Designing an antibody Fv against the exodeoxyribonuclease 7 small subunit of Dialister

Target sequence: MMEKKFEDCMEELSSVVSQLQKEETPLEEMLVQYKKGTEAAMACLTILKETERDIHDISVEIEKLIQQGEETRDKRNNGK

Starting Fv, numbered sequentially along each chain: VH: EVQLVESGGGLVQPGGSLRLSCAASGYTLSDYAMHWVRQAPGKGLEWVGYNSLYFSVKNYNEKFKGRFTISSDKSKNTAYLQMNSLRAEDTAVYYCSRIEFFGIFDYWGQGTLVTVSS VL: DIQMTQSPSSLSASVGDRVTITCRASQAITSFLAWYQQKPGKAPKLLIYSASSLQTGVPSRFSGSGSGTDFTLTISSLQPEDFATYYCQEAIYGTSTFGQGTKVEIK

The predicted pose of the binder on its target:
């Protein structure tokens, strides 16, 4: 039960990161995907904390997500 | 425009129960995690917990586990905080808040006051 | 669980002063730290996210720095509207903890 929920969250996080890495994604869609990825990352880590699992592999995906989000916010802030 | 409106606060006796509501508008509640944060009079901010409807995940500050329950009603676009076995130290303004990045809160309601007193 | 300790608990300052507030985490957190400003009777307002990134609409006199366990909020030249209470928040995955707050008062 918990393992299936974690795998679903992790799959969503990985999918979002993959989509954010595509150069053709419009900025508006990138912002939506980044926000979904943030919630997916939080859900994954909540489950890991409850099960005391190793967080090493998820940390790599989270660092990618943070970098993508900072780039997206920089584009938004520079436009203002 | 995103808005969050808390309600349901009031005076309650120790040992009593109270359910707070957080009505969301301007977005679909299930698209973002909803957090509850409280602030006792003259004190700092204290995280209560969160609920993610999309991922079916909840997490609570250990201080409140067993007494507080976070839930939502998708049809009303409303989140709830059920508080049981209330104590004087639970007296606080309770906020709901939506996150944007990694638990960073970008929208807050106005708060609702809960007073636990004889 | 992570505990966030702010220093100082309060300070008095004059308009134009440089103000520095620190926040220490009980264990290392990466750049998942936010700073909030709160005025009496109001909900908190986000100032800084990811330790050093300025939120849209926040004046450039606010800046954040730090990593690991030690973080700093700096106001380079205090303005009248900056008298408020400031909170740090660790935004570590699935949980959230605030510092106890720092009240900045007019001298």
């Amino acid at each position: 039960m918990m393992e299936k929920k974690f795998e679903d969250c992790m799959e969503e996080l990985s999918s979002v990161v993959s989509q954010l890495q595509k150069e053709e994604t419009p900025l508006e869609e990138m912002l939506v995907q980044y926000k979904k990825g943030t919630e997916a990352a939080m859900a994954c880590l909540t489950i890991l904390k409850e099960t005391e699992r190793d967080i090493h592999d998820i940390s790599v995906e989270i660092e990618k997500l943070i970098q993508q989000g900072e780039e997206t916010r920089d584009k938004r802030n520079n436009g203002k | 425009e995103v808005q969050l409106v808390e309600s349901g606060g009031g005076l309650v006796q120790p040992g009593g129960s109270l359910r707070l509501s957080c009505a969301a508008s301007g977005y679909t509640l299930s698209d973002y995690a909803m957090h509850w944060v409280r602030q006792a009079p003259g004190k700092g901010l204290e995280w209560v917990g969160y609920n993610s409807l999309y991922f079916s995940v909840k997490n609570y500050n250990e201080k409140f586990k067993g007494r507080f329950t976070i839930s939502s009603d998708k049809s009303k676009n409303t989140a709830y905080l059920q508080m049981n076995s209330l104590r004087a130290e639970d007296t606080a303004v309770y906020y709901c808040s939506r996150i944007e990045f990694f638990g960073i809160f970008d929208y807050w309601g106005q708060g609702t006051l809960v007073t636990v007193s004889s | 669980d992570i505990q966030m300790t702010q220093s100082p608990s309060s300070l008095s300052a004059s308009v134009g002063d440089r103000v520095t507030i620190t926040c220490r985490a009980s264990q290392a957190i990466t750049s998942f730290l936010a700073w909030y400003q709160q005025k009496p009777g109001k909900a908190p307002k986000l100032l800084i996210y990811s330790a050093s990134s300025l939120q849209t609409g926040v004046p450039s006199r606010f800046s954040g720095s730090g990593s690991g366990t030690d973080f700093t909020l700096t106001i380079s030249s205090l303005q009248p509207e900056d008298f408020a209470t400031y909170y740090c928040q660790e935004a570590i995955y699935g949980t959230s903890t605030f510092g106890q707050g720092t009240k900045v008062e007019i001298k």

All structures and outcomes here came from computational prediction, and no affinity was measured.

1. Heavy F101W in CDR-H3 and light G94S in CDR-L3 were introduced, and the predicted outcome was no real change in binding. Both changes enlarged a side chain, but neither the starting Fv nor the mutant could be placed reliably on the target. The starting Fv remained the working design.

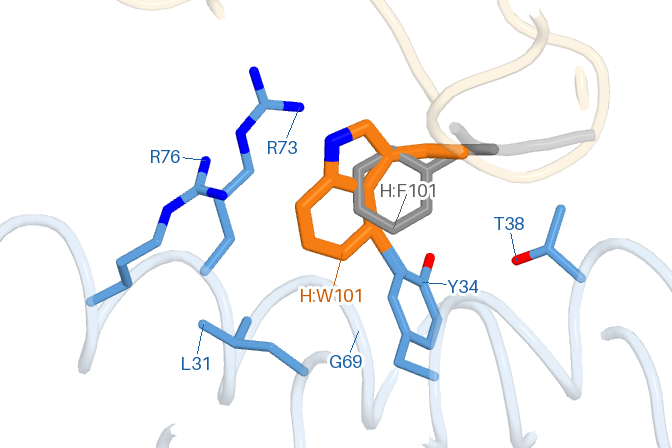
Heavy F101W with target L31, Y34, T38 and R73, showing the old side chain in gray, the new one in orange and target residues in blue. Dashes in these pictures mark polar contacts in a single prediction; a bond that most other predictions lack is treated as absent in the text.

2. After heavy Y50E/N59Y, predicted binding was worse than that of the working design. These CDR-H2 changes replaced one aromatic ring with an acid and added a ring nearby. The binding position remained uncertain, so no contact could explain the decline, and the mutant was dropped.

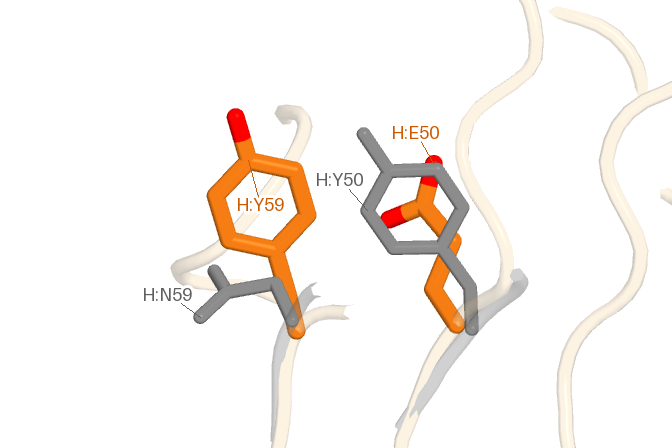
Heavy Y50E/N59Y, with the old binder laid onto the new pose and no target residue close enough to draw.

3. Following heavy F55L/S56G/V57L and light F32Y, predicted binding was reduced. CDR-H2 gave up a ring and a hydroxyl and gained a longer branched side chain, while CDR-L1 acquired a hydroxyl. Again there was no dependable model of the complex, and none of the changes was kept.

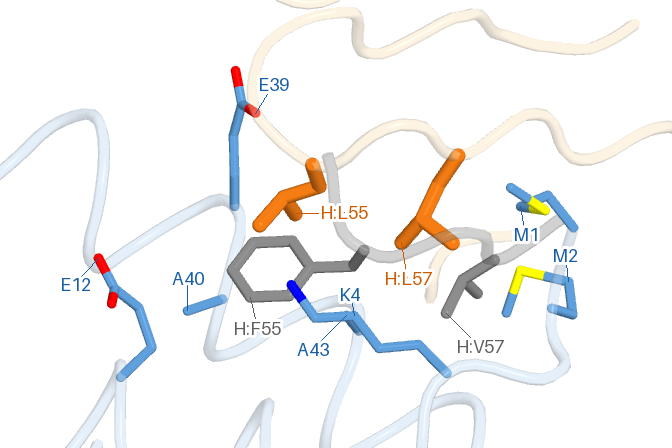
Heavy F55L/V57L with target residues including E12, E39, A40 and A43.

4. The heavy Y50E/F55V mutant was predicted to bind less well and was discarded. Its placement was also unresolved. Every decline so far had involved removing heavy Y50 or F55, suggesting that these CDR-H2 rings were useful, although neither had been changed alone.

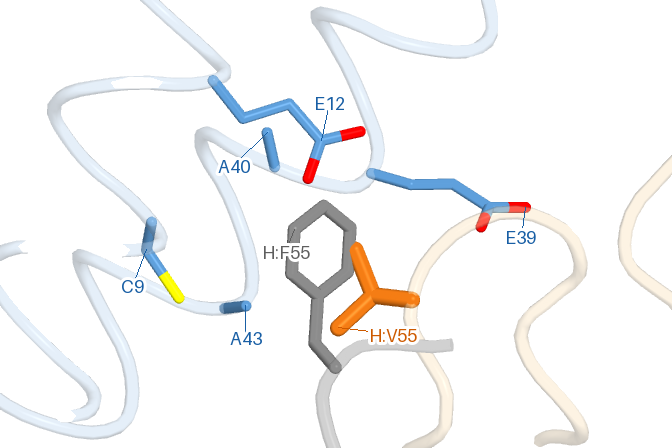
Heavy F55V with target C9, E12, E39, A40 and A43.

5. The outcome of heavy A33S with light I92Y was a predicted gain in binding, and this mutant became the working design. A well-defined complex now emerged. Heavy S33 in CDR-H1 hydrogen-bonded to target E39 through both its backbone and its side chain, whose hydroxyl alanine had lacked. Light Y92 in CDR-L3 made no consistent contact. Serine therefore offered the more direct explanation, but its contribution was not isolated.

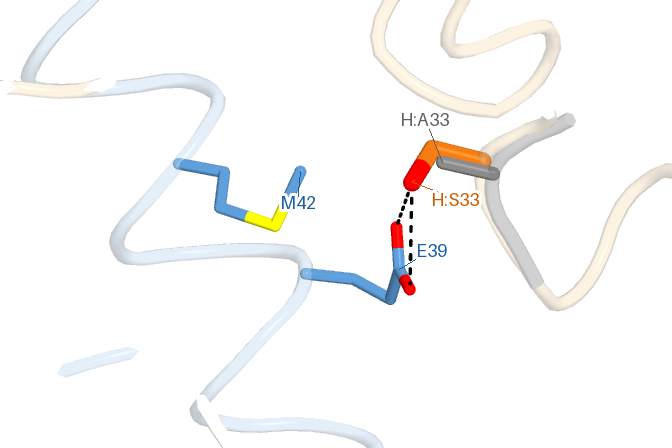
Heavy A33S with target E39 and M42.

6. Heavy D31G/F55W/F102H and light Y49K were introduced, and the predicted outcome was a decline. Heavy D31 had only grazed target E39, but heavy F55 had rested on target C9, E12, E39, A40 and A43, and heavy F102 on target T38, A41, M42, L45 and I66. Light framework residue Y49 had lain against target R73 and hydrogen-bonded to D74 and N77. The rejected mutant had no reliable placement. A bulkier ring at heavy 55, a more polar one at heavy 102 or a positive charge beside target R73 could each have contributed.

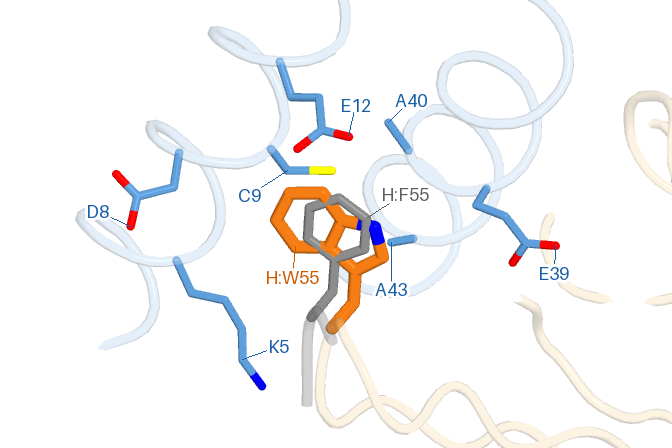
Heavy F55W with target residues including C9, E12, E39, A40 and A43.

7. After heavy V57L/F102G, predicted binding was on par with that of the working design, which stayed in place. Heavy L57 retained valine's contacts with target A43 and I47 and exchanged T46 for K5. Heavy G102 lost all of the ring's packing and a backbone hydrogen bond to target Y34, but kept the one to T38. The ring was apparently dispensable here, perhaps because gains such as heavy Y54 against target E12 compensated.

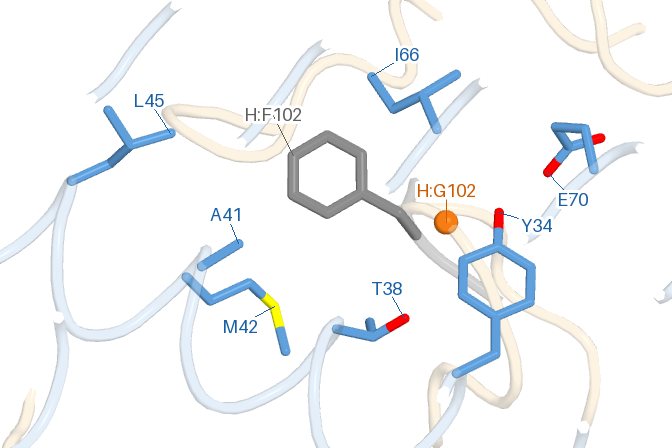
Heavy F102G with target Y34, T38, A41, M42, L45 and I66.

8. Following heavy F55I/S56N, predicted binding was reduced, and the changes were abandoned. Heavy S56 had hydrogen-bonded through its backbone to target K5, next to the broad contact made by heavy F55. The model no longer settled on a position. Isoleucine may have covered that surface less well than a flat ring, or asparagine may have disturbed the loop.

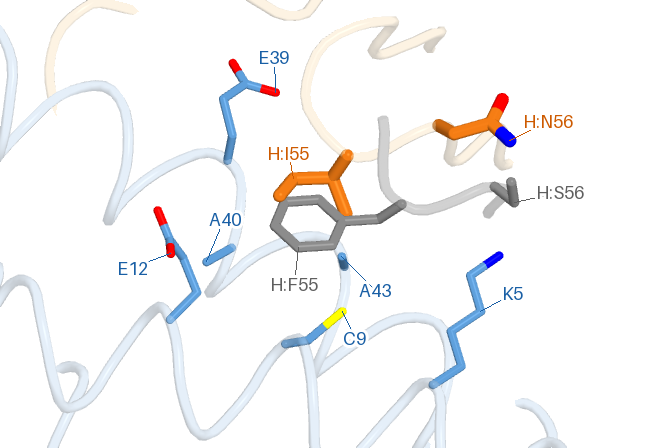
Heavy F55I/S56N with target K5, C9, E12, E39, A40 and A43.

9. The mutant carrying heavy Y32L/S33L/S56F and light Y93F was predicted to bind less well and was set aside. Heavy Y32 had leaned on target K35, and light Y93 on target I55. The new complex was too uncertain to interpret, but leucine at heavy 33 could not supply serine's side-chain hydrogen bond to target E39, one plausible cost.

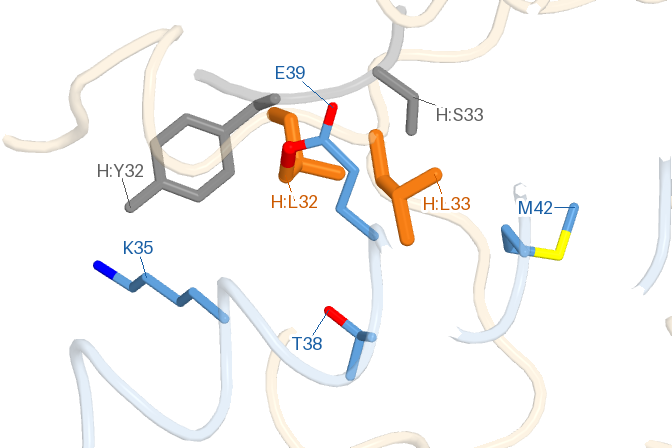
Heavy Y32L/S33L with target K35, T38, E39 and M42.

10. The outcome of heavy Y54K with light Y49Q was no real change in predicted binding. Heavy K54 formed a salt bridge with target E12, which tyrosine had only brushed. Light Q49, however, scarcely reached target R73 and lost the hydrogen bonds to D74 and N77. The salt bridge from heavy D106 to target R73 also disappeared. Gains and losses may have cancelled, and the working design was retained.

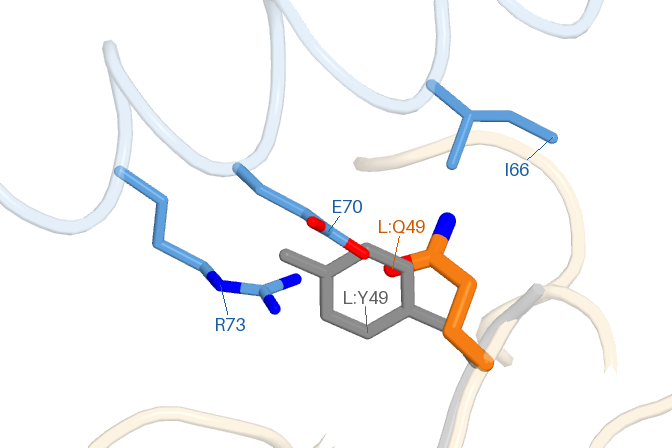
Light Y49Q with target I66, E70 and R73, the old binder laid onto the new pose.

11. Heavy Y32H/S33R/K58H and light S50W were introduced, and the predicted outcome was a steep decline. Heavy K58 had been peripheral, whereas heavy S33 and light S50 had hydrogen-bonded to target E39 and E70, respectively. Large replacements for these serines may have crowded the interface, even though arginine complemented E39 in charge. The mutant lacked a trustworthy pose to confirm this and was rejected.

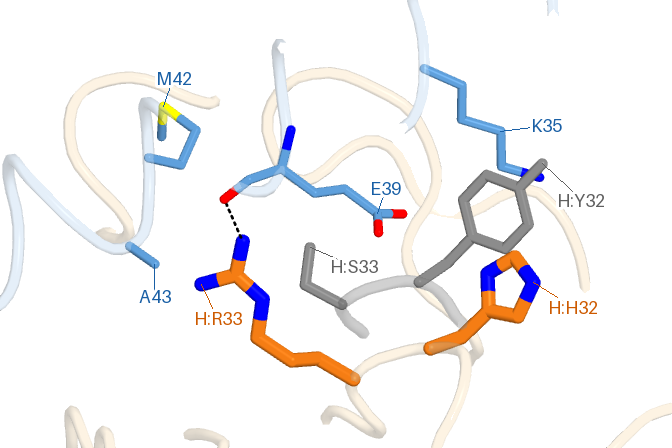
Heavy Y32H/S33R with target K35, E39, M42 and A43.

12. After heavy F101E/F102G/G103F and light F32L, predicted binding was better than that of the working design, which this mutant replaced. The ring at heavy 102 effectively moved one position along: heavy F103 covered target T38, A41 and M42, where glycine had made no lasting contact, while heavy G102 kept the backbone hydrogen bond to T38. Heavy E101 gave up target L31, lay against Y34 and K35, and formed a backbone hydrogen bond to R73. Its charge plausibly suited these basic neighbors, although heavy E100 lost its salt bridges to target K35 and R76. Light L32 preserved the contact with target I66. No single change could be credited.

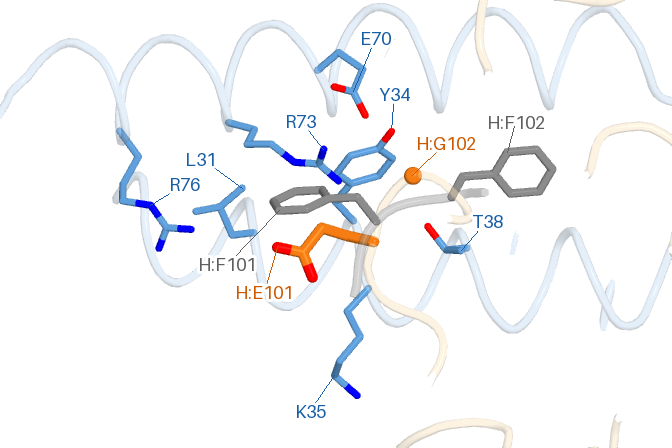
Heavy F101E/F102G with target residues including L31, Y34, K35, T38 and R73.

13. Following heavy Y50L with light G94D, predicted binding was sharply reduced, and the mutant, which could not be positioned with confidence, was dropped. Heavy Y50 had packed against target M42 and hydrogen-bonded to its backbone and to T46, bonds that a leucine side chain cannot make. Light G94 had lightly touched target M42, L45 and T46, so aspartate may also have put a charge beside a largely nonpolar surface.

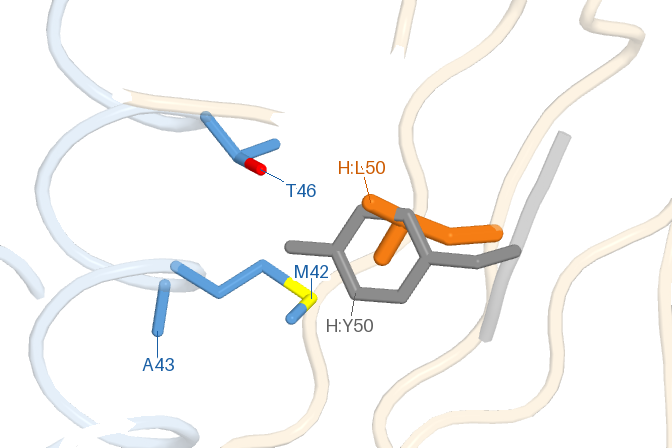
Heavy Y50L with target M42, A43 and T46.

14. The light L32S/Y49V mutant was predicted to bind far less well and was discarded. Light S32 only skimmed target I66, against which leucine had packed. Light V49 still met target R73 but lost E70 and the hydrogen bonds to D74 and N77, and the Fv shifted on the target. Because mutant 10 had lost Y49 without a net penalty, the smaller, polar residue at light 32 may have mattered, though the accompanying changes differed.

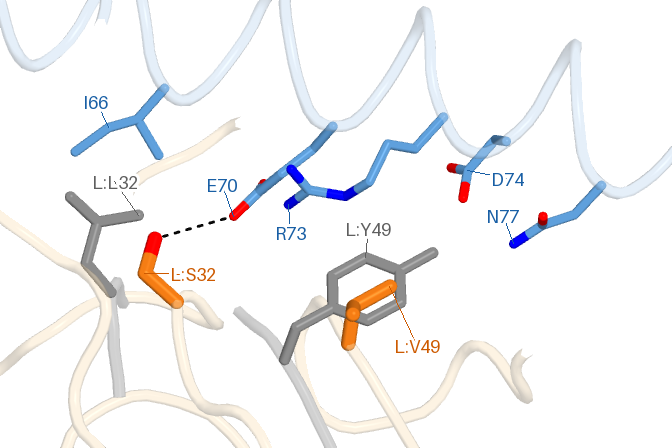
Light L32S/Y49V with target I66, E70, R73, D74 and N77.

15. The outcome of heavy V57L/I99L was a predicted gain in binding, and both changes entered the working design. Heavy L57 added target K5 and T46 to valine's contacts with A43 and I47. In CDR-H3, heavy L99 packed against target T38 and M42, whereas isoleucine had merely grazed E39. Leucine's more distant branch point probably gave useful reach. V57L had also appeared in mutants 3 and 7 without a net gain, so its own contribution was uncertain.

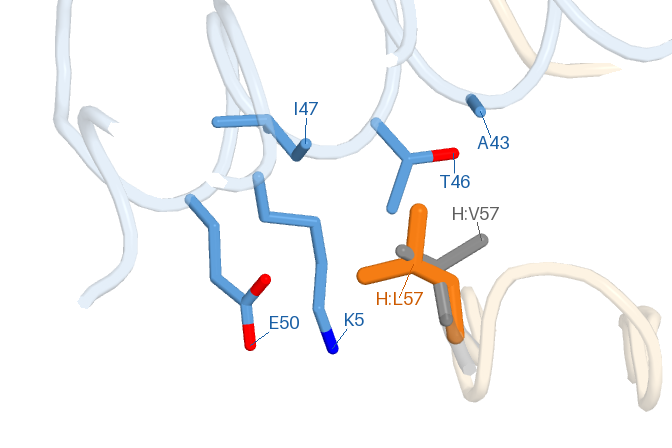
Heavy V57L with target K5, A43, T46, I47 and E50.

16. Heavy L99V and light T30V were introduced, and the predicted outcome was a decline, so neither was kept. The shorter heavy V99 retained target M42 but lost T38, again suggesting that reach mattered. In CDR-L1, light V30 made only glancing contact with target E63, against which threonine had packed. Either loss could have been responsible.

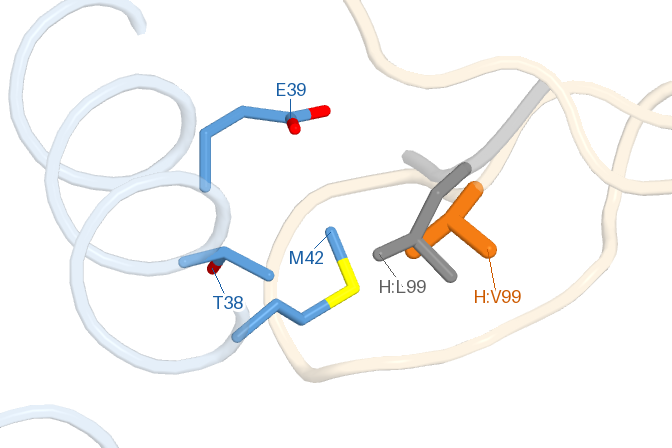
Heavy L99V with target T38, E39 and M42.

Mutant 15 was the best design overall, with a confidently modelled interface and far better predicted binding than the starting Fv. It carried heavy A33S/V57L/I99L/F101E/F102G/G103F and light F32L/I92Y.

Final sequence: VH: EVQLVESGGGLVQPGGSLRLSCAASGYTLSDYSMHWVRQAPGKGLEWVGYNSLYFSLKNYNEKFKGRFTISSDKSKNTAYLQMNSLRAEDTAVYYCSRLEEGFIFDYWGQGTLVTVSS VL: DIQMTQSPSSLSASVGDRVTITCRASQAITSLLAWYQQKPGKAPKLLIYSASSLQTGVPSRFSGSGSGTDFTLTISSLQPEDFATYYCQEAYYGTSTFGQGTKVEIK

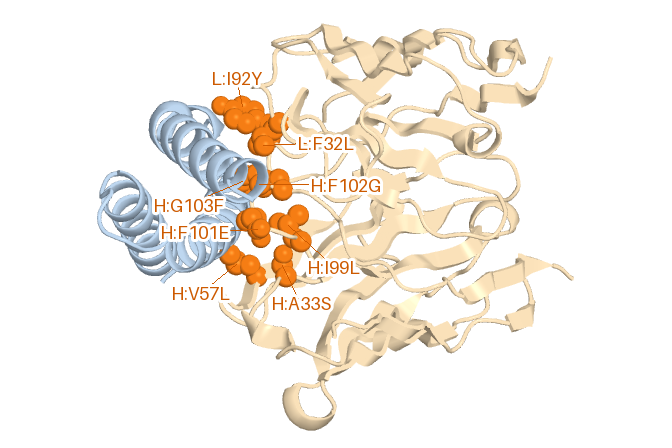
The final complex, with the target pale blue, the binder pale orange and side chains that differ from the start as orange spheres.

The predictions favored close coverage of the target helix running from Y34 to I47. This meant a small hydrogen-bonding residue at heavy 33 for target E39, tyrosine at heavy 50 for M42 and T46, phenylalanine at heavy 55 over C9, A40 and A43, and leucine at heavy 57 for A43 and I47. In CDR-H3 they favored leucine at heavy 99 and phenylalanine at heavy 103 against target T38 and M42, with glutamate at heavy 101 beside K35 and glycine at heavy 102 bonding to T38. On the light chain, they favored a sizable hydrophobic residue at 32 for target I66, tyrosine at 49 along E70, R73 and N77, and serine at 50 beside E70.

The predictions argued against bulk at heavy 33 or light 50, replacing heavy Y50 or F55, shortening heavy 99, and making light 32 small and polar. Since every mutant combined changes, these preferences remained inferences rather than separately tested effects.